User: The target is a TonB C-terminal domain-containing protein from an unclassified Nostoc.

Target sequence: MFDLTQHLEQLNFPSGFSGEIVFEFTLNKGRVGRVVLDEKASTLKDAVVVEKIKRSLLLWRVHPSTTGKVILTLHLHV

Starting minibinder: QYIRAKIIFEEFERRVGERYKKETGKNPSKEFVKKVRDAKNDAESPEEGKEALMKLAKSKEQKVYVRIFLEEAEAMQ

Predicted complex (target, then binder):
């Protein structure tokens, strides 16, 4: 759980973006499945920022016993 | 650059609750479950999170929940 924040903090974002981004994704035996942007709940929806985060989430790995739906709310200010 | 992540992971909390019930014979307080989730999500580092959760747990039963939560979180990594 804390590992995900550290994983995402390594990303470089272009400056001038601020807001909330809400994702829903599944973990399937420790691997991130489909990542979906909740457009209604998100105030920041810039395609470059969103795609960069999606790519990073797809690389995130946790213990293989881990399965289930995750709701992730990111507060971003760059 | 500033980024803060807040996570809701119901299957994780279900697993913690199952272990809690196995050890104590009771389901954890829904109010306390939410307090733990919120405190974890508001922490800026793993060390701050662990410290905040340990301070949050006052009763013997709350300390059992926090211990199991931290064990399961570490095992997930």
């Amino acid at each position: 759980m804390f590992d995900l924040t550290q994983h995402l903090e390594q990303l470089n974002f272009p400056s001038g973006f601020s807001g909330e981004i809400v994702f829903e994704f599944t973990l399937n035996k420790g691997r991130v499945g489909r990542v979906v942007l909740d457009e209604k709940a998100s105030t920041l929806k810039d395609a470059v920022v969103v795609e960069k985060i999606k790519r990073s989430l797809l690389l995130w790995r946790v213990h293989p016993s881990t399965t289930g739906k995750v709701i992730l709310t990111l507060h971003l200010h760059v | 650059q500033y980024i803060r992540a807040k996570i809701i992971f119901e299957e994780f909390e279900r697993r913690v609750g199952e272990r809690y019930k196995k050890e104590t014979g009771k389901n954890p307080s829904k109010e306390f479950v939410k307090k733990v989730r919120d405190a974890k999500n508001d922490a800026e580092s793993p060390e701050e999170g662990k410290e905040a959760l340990m301070k949050l747990a006052k009763s013997k039963e709350q300390k059992v929940y926090v211990r199991i939560f931290l064990e399961e979180a570490e095992a997930m990594q």

Reply: Every structure here, and every gain, loss or tie, is computed rather than measured.

User: Suppose the binder acquires lysine 6 to isoleucine, isoleucine 8 to methionine and serine 45 to phenylalanine. Lys6 and Ile8 pair backbones with target Thr73 and Ile71, Lys6 touches target His75, and Ser45 grazes target Phe2. Which way does binding move?

Reply: Downward, by prediction. The strand contacts persist, while Phe45 finds no steady partner. The contacts offer no clear cause.

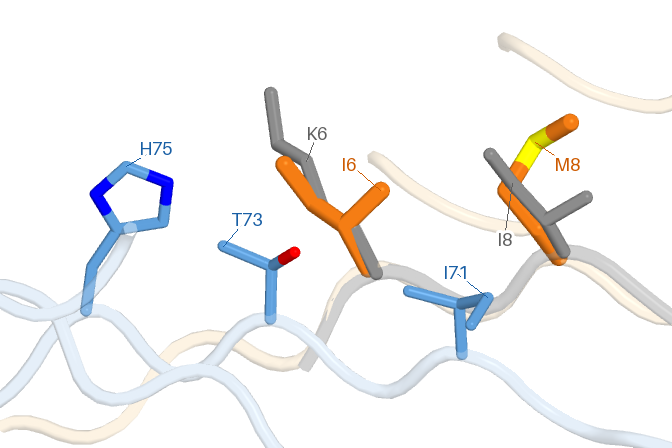
Lysine 6 to isoleucine and isoleucine 8 to methionine, old side chains gray and new orange, with target Ile71, Thr73 and His75 in blue. Each close-up shows one of several predicted models, with close polar atoms joined by dashes; only those that persist from model to model count as bonds in the text.

User: Binder Ile7, in the strand, rests on target Met1. Should I worry about isoleucine 7 to threonine?

Reply: No, predicted binding improves, making this the running best. Thr7 touches target Met1 and Val70, while binder Ala5 gains packing against target Leu4 and Thr5 and a backbone hydrogen bond to the latter. A small polar side chain may let the strand settle closer.

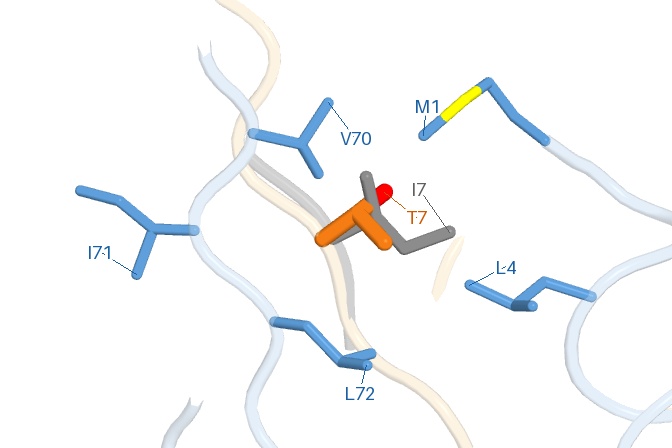
Isoleucine 7 to threonine, with target Met1, Leu4 and Val70.

User: Glu11, in the binder's first helix, grazes target Thr67. Is glutamate 11 to arginine a gain or a loss?

Reply: A predicted loss. Arg11 hydrogen-bonds to that threonine's backbone, and binder Phe9 reaches target Phe2. But binder Lys40 and Pro46 leave Phe2, and Lys6 leaves target His75, perhaps outweighing those additions.

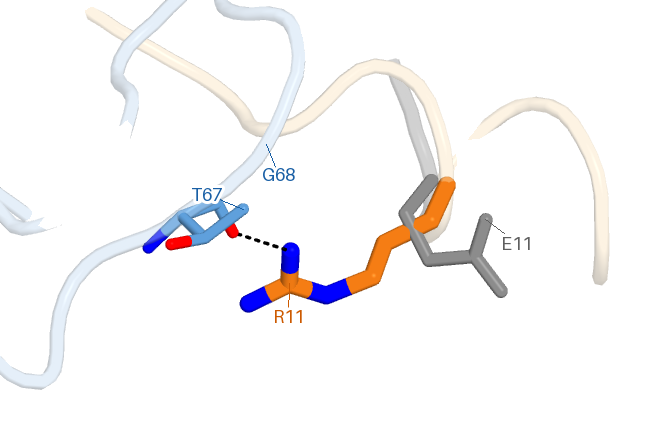
Glutamate 11 to arginine near target Thr67 and Gly68, with the old binder overlaid on the new pose.

User: Binder loop residue Phe9 nestles among target Met1, Leu27, Thr66, Thr67, Gly68 and Val70. Would phenylalanine 9 to alanine bind weaker or stronger?

Reply: Much weaker, by prediction, with no reliable bound arrangement. A methyl group probably cannot fill the space the ring occupies.

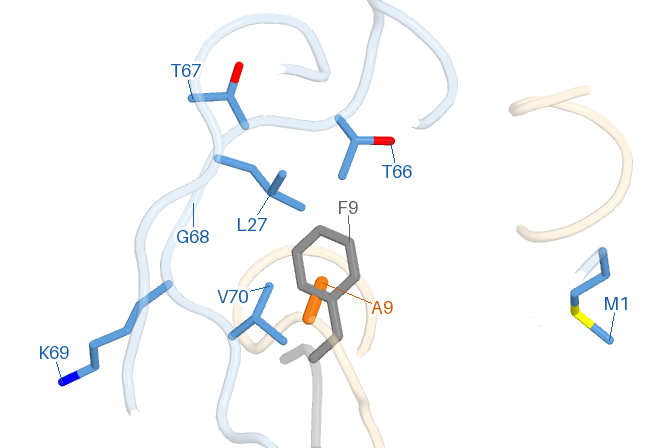
Phenylalanine 9 to alanine, with target Met1, Leu27 and Val70.

User: At those same strand and loop sites, is isoleucine 8 to leucine with phenylalanine 9 to histidine expected to increase affinity?

Reply: No, a decrease is expected. Leu8 adds packing on target Ile71, and binder Glu10 forms a salt bridge with target Lys69. His9 bonds to target Thr67's backbone but packs only against Val70. Its polar ring may suit this site poorly, though the round doesn't isolate it.

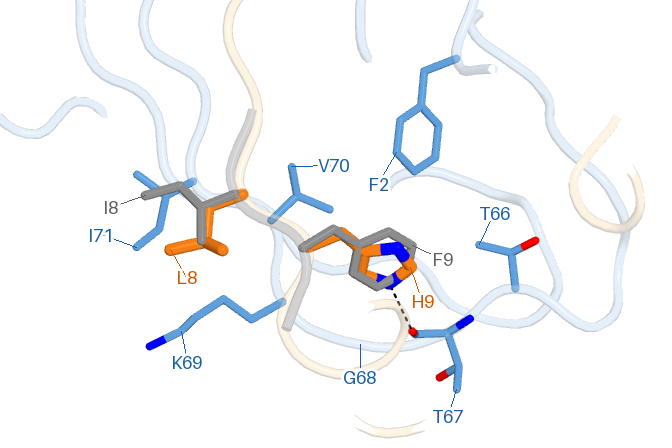
Phenylalanine 9 to histidine and isoleucine 8 to leucine, with target Thr67, Val70 and Ile71.

User: How does combining glutamine 1 to glutamate, threonine 7 to valine and methionine 76 to glutamine rank? Gln1 contacts target Leu11, Phe13 and Val78; Thr7 contacts target Met1 and Val70; Met76 contacts target Met1, Val62, His63 and Thr66.

Reply: Far below the running best, with no dependable predicted pose. Losing methionine's nonpolar packing could matter, but so could either other substitution.

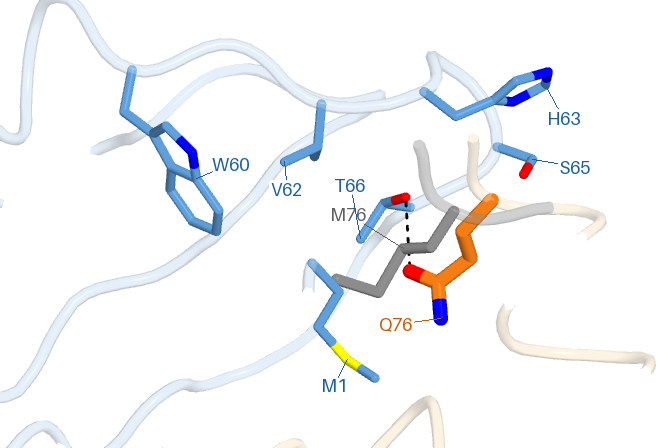
Methionine 76 to glutamine, with target Met1, Val62, His63 and Thr66.

User: Glu11 brushes target Thr67, and Pro46, in the binder's third helix, touches target Phe2 and Gln6. Where would glutamate 11 to tyrosine plus proline 46 to isoleucine move binding?

Reply: Downward, in the model. Tyr11 leans on Thr67 and binder Tyr2 on target His77, but Ile46 keeps only Phe2. Proline's fit or rigidity may be missed.

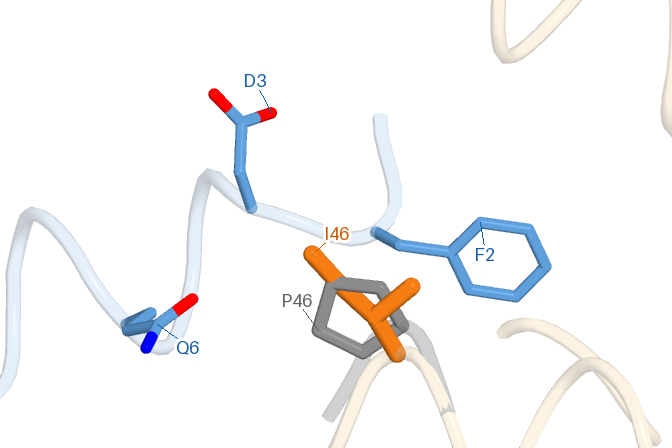
Proline 46 to isoleucine, with target Phe2, Asp3 and Gln6.

User: Should I worry about tyrosine 2 to lysine, isoleucine 8 to glycine and glutamate 31 to lysine together? Tyr2 and Ile8 pair backbones with target His77 and Ile71; Glu31 has no steady target contact.

Reply: Yes, predicted binding worsens sharply, and the binder's placement becomes uncertain. Flexible glycine may loosen the pairing strand, although it isn't tried alone.

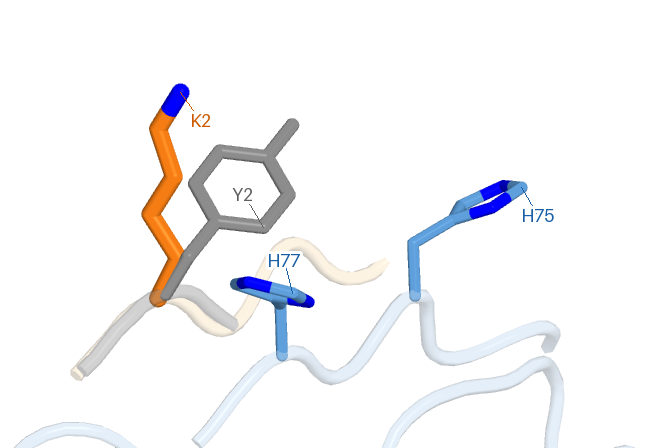
Tyrosine 2 to lysine, with target His75 and His77.

User: Lys40, in the binder's second helix, lies against target Phe2. Is lysine 40 to phenylalanine a gain or a loss?

Reply: A computed loss. Phe40 keeps that contact, but binder Phe69 and Ala73 lose theirs with Phe2, suggesting the ring crowds them out.

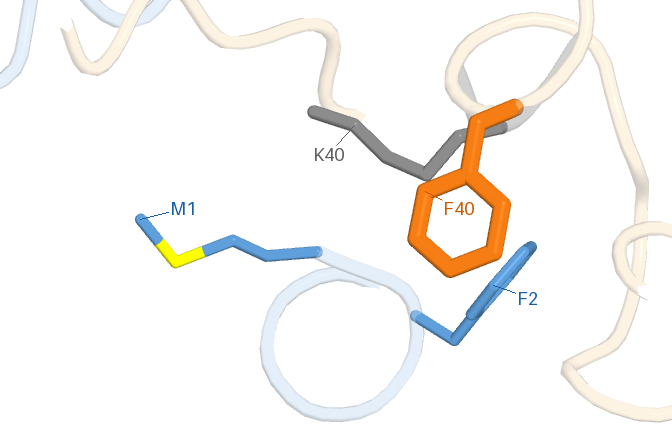
Lysine 40 to phenylalanine, with target Met1 and Phe2.

User: Would glutamate 10 to proline with glutamate 74 to lysine bind weaker or stronger? Glu10 skims target Lys69; Glu74, in the fourth helix, has no steady target partner.

Reply: Stronger, by prediction, so both join the running best. Pro10 still only skims Lys69, Lys74 gains no partner, and binder Phe69 leaves target Phe2. The contacts don't explain the gain; proline might stabilize the start of the first helix.

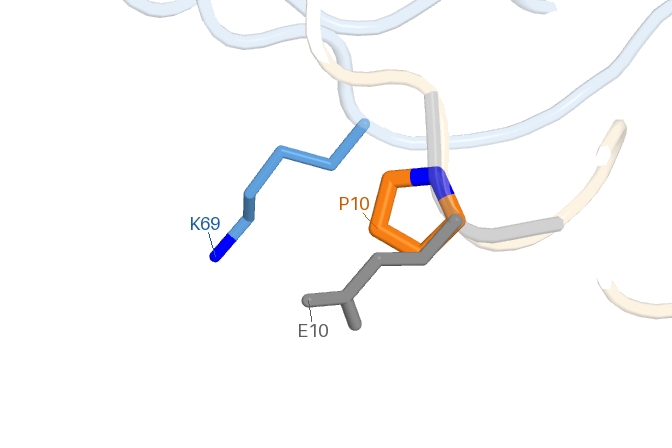
Glutamate 10 to proline, with target Lys69.

User: Is phenylalanine 9 to tryptophan with arginine 15 to histidine expected to raise affinity? Phe9 retains its earlier contacts, and Arg15 hydrogen-bonds to target Ser65's backbone.

Reply: No, a drop is expected. Trp9 keeps target Leu27, Thr66 and Val70 and bonds to Thr67's backbone, but loses Met1 and Gly68. His15 loses the Ser65 bond. Tryptophan may be too bulky here, though either substitution could contribute.

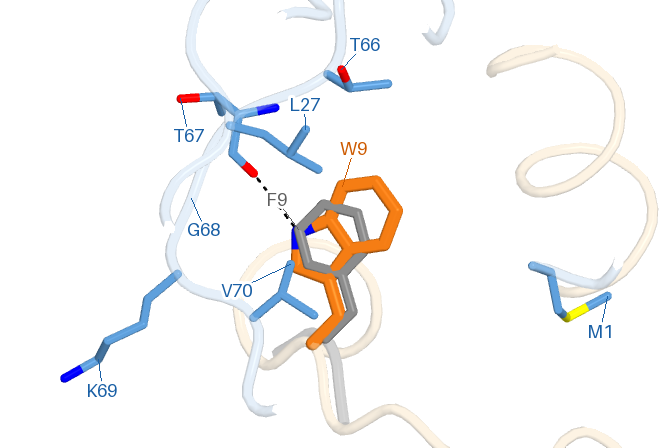
Phenylalanine 9 to tryptophan, with target Met1, Leu27, Thr67 and Val70.

User: Binder strand residue Ile3 sits against target Leu8, Glu9, Phe13, Leu74 and Leu76. How does isoleucine 3 to arginine rank?

Reply: Below the running best in predicted binding. Arg3 bonds to the backbones of target Leu8, Glu9 and Leu11 but loses the leucine packing, and binder Gln1 loses its hold too. Polar bonds apparently cannot replace that hydrophobic fit.

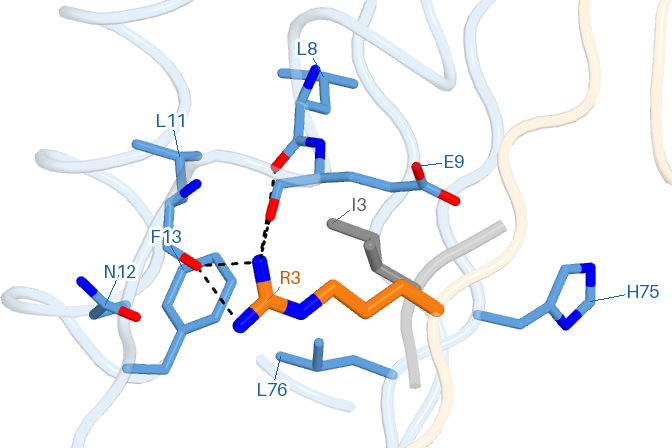
Isoleucine 3 to arginine, with target Leu8, Glu9, Leu11 and Phe13.

User: Suppose the running best acquires lysine 6 to isoleucine and glutamate 11 to arginine. Lys6 contacts target Thr73 and His75; Glu11 grazes target Thr67 and Gly68. Which way does binding go?

Reply: Steeply downward, by prediction, with no trustworthy pose to explain why. Both substitutions also appear in earlier losing rounds, so their costs may accumulate.

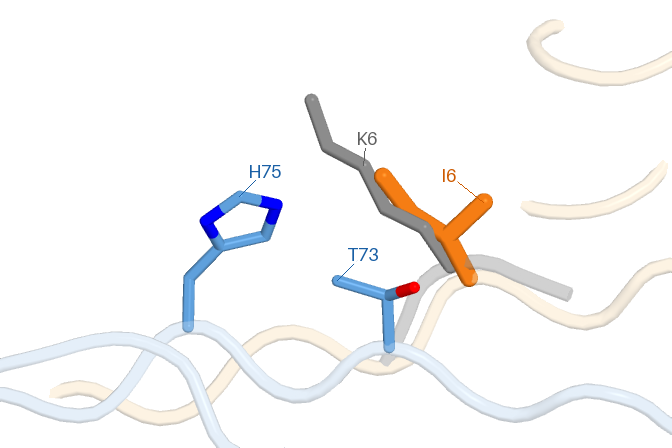
Lysine 6 to isoleucine, with target Thr73 and His75.

User: Should glutamine 1 to valine, alanine 5 to serine and lysine 6 to arginine worry me? Gln1 contacts target Leu11 and Phe13; Ala5, target Leu4 and Thr5; Lys6, target Thr73 and His75.

Reply: Yes, modelled binding is far worse. Val1 touches target Val78 instead. Ser5 and Arg6 hydrogen-bond to target Thr5 and Thr73 but lose their packing, suggesting a less snug strand.

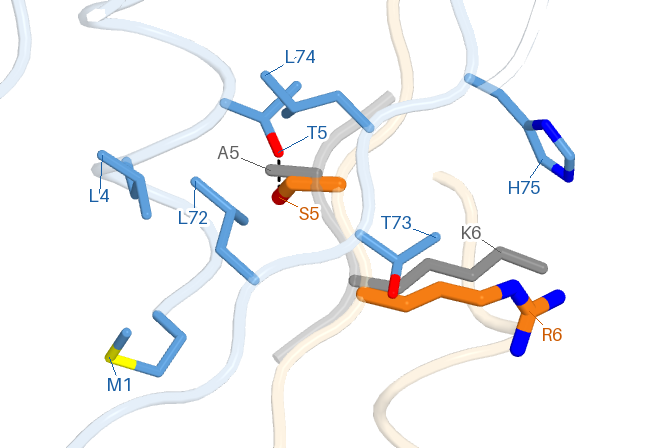
Alanine 5 to serine and lysine 6 to arginine, with target Leu4, Thr5, Thr73 and His75.

User: Is combining arginine 15 to lysine, tyrosine 20 to methionine and glutamate 61 to aspartate a gain or a loss? Of these helical residues, only Arg15 steadily contacts the target, at Ser65.

Reply: A predicted gain, and all three enter the running best. Lys15 merely brushes Ser65, and the others still lack target partners, so the contacts leave this unexplained.

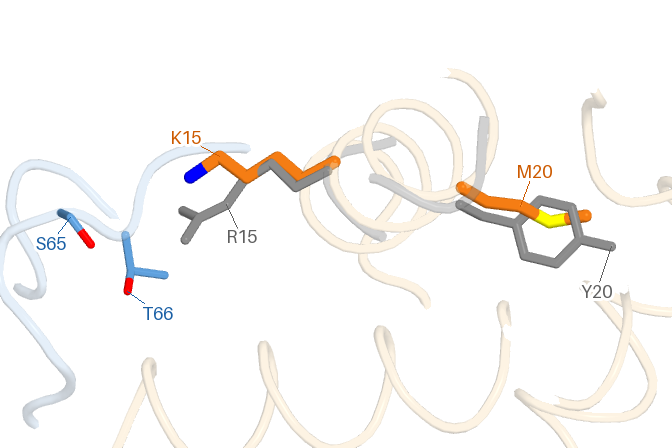
Arginine 15 to lysine and tyrosine 20 to methionine, with target Ser65 and Thr66.

User: Would tyrosine 2 to lysine, threonine 7 to leucine and valine 64 to threonine together bind weaker or stronger? Tyr2 pairs with target His77, Thr7 touches target Met1 and Val70, and Val64 has no steady target contact.

Reply: Much weaker, in the model. Lys2 keeps the pairing. Leu7 touches target Met1, Leu4 and Leu72, while binder Ala5 loses target Thr5 and binder Ile3 loses target Leu74. Bulk at position 7 may displace the strand, consistent with threonine outperforming isoleucine, though leucine isn't isolated.

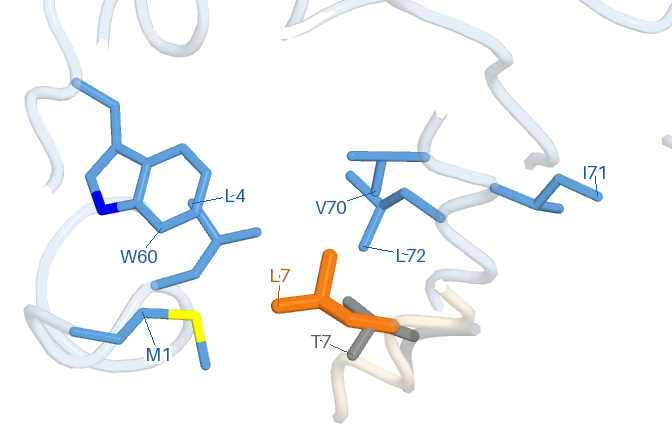
Threonine 7 to leucine, with target Met1, Leu4, Val70 and Leu72.

User: Binder Ile3 still occupies the target's leucine-rich patch. Is isoleucine 3 to tyrosine expected to increase affinity?

Reply: No, it is expected to fall. Tyr3 retains only target Glu9 and Leu76, and binder Gln1, Ala5 and Lys6 also shed contacts. The ring probably fits less well than a compact, branched chain.

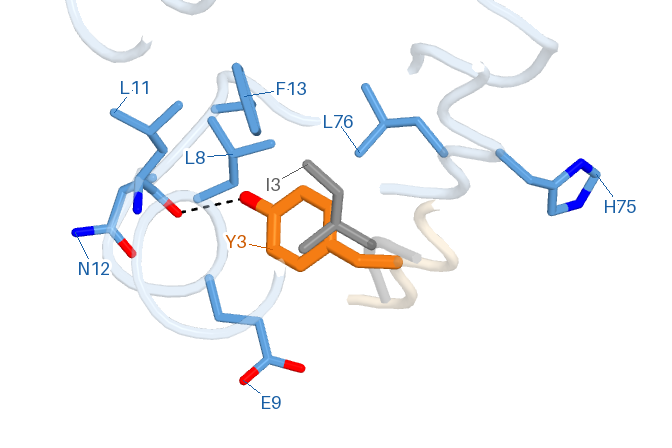
Isoleucine 3 to tyrosine, with target Leu8, Glu9, Phe13 and Leu76.

User: Binder loop residue Glu44 makes no lasting target contact. How does glutamate 44 to valine rank?

Reply: About level in predicted binding, so it isn't kept. Val44 also lacks a target partner, which may explain the tie, although binder Phe9 loses target Met1.

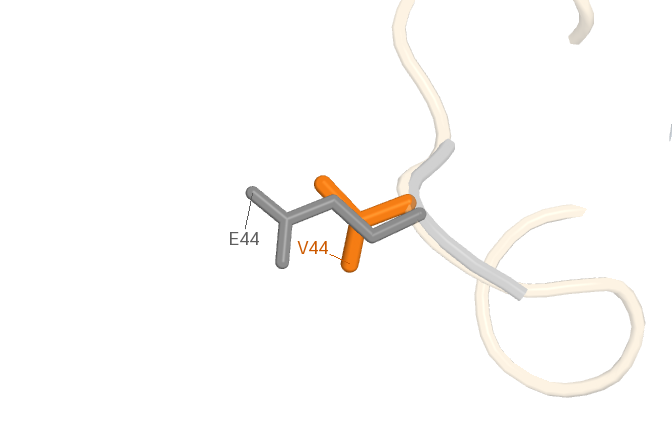
Glutamate 44 to valine, with no target residue near enough to draw.

User: Which design is best overall?

Reply: The one carrying Thr7, Pro10, Lys15, Met20, Asp61 and Lys74. It is predicted to bind far better than the start, with a confidently modelled interface.

Its sequence: QYIRAKTIFPEFERKVGERMKKETGKNPSKEFVKKVRDAKNDAESPEEGKEALMKLAKSKDQKVYVRIFLEEAKAMQ

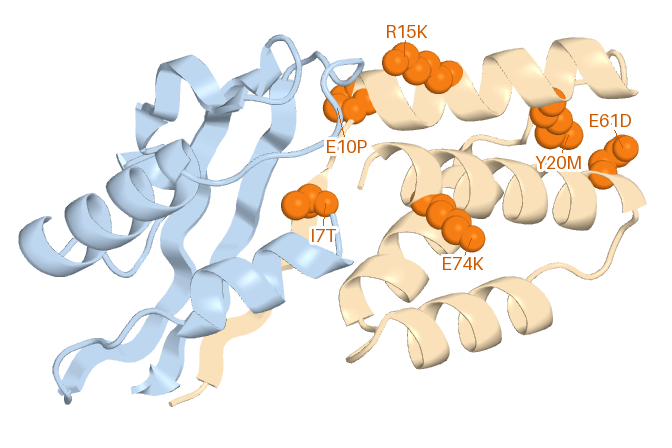
The final complex, target pale blue and binder pale orange, with side chains that differ from the start as orange spheres.

User: What does this target want from a binder?

Reply: The predictions favor a strand whose positions 2, 4, 6 and 8 pair backbones with target His77, His75, Thr73 and Ile71. Hydrophobic anchors flank it: branched Ile3 against the target's leucines and Phe13, and aromatic Phe9 against target Met1, Leu27 and Val70. Small, polar Thr7 is the only individually supported improvement, apparently helping Ala5 reach target Thr5. The favored design also keeps Lys6 on target His75, Pro46 on target Phe2, and Met76 on target Met1, Val62 and Thr66.

The predictions discourage arginine or tyrosine at binder position 3, alanine at 9, arginine at 11 and phenylalanine at 40. Combined substitutions also cast doubt on leucine at 7, glycine at 8, and histidine or tryptophan at 9. Overall, they favor keeping snug packing over trading it for new hydrogen bonds.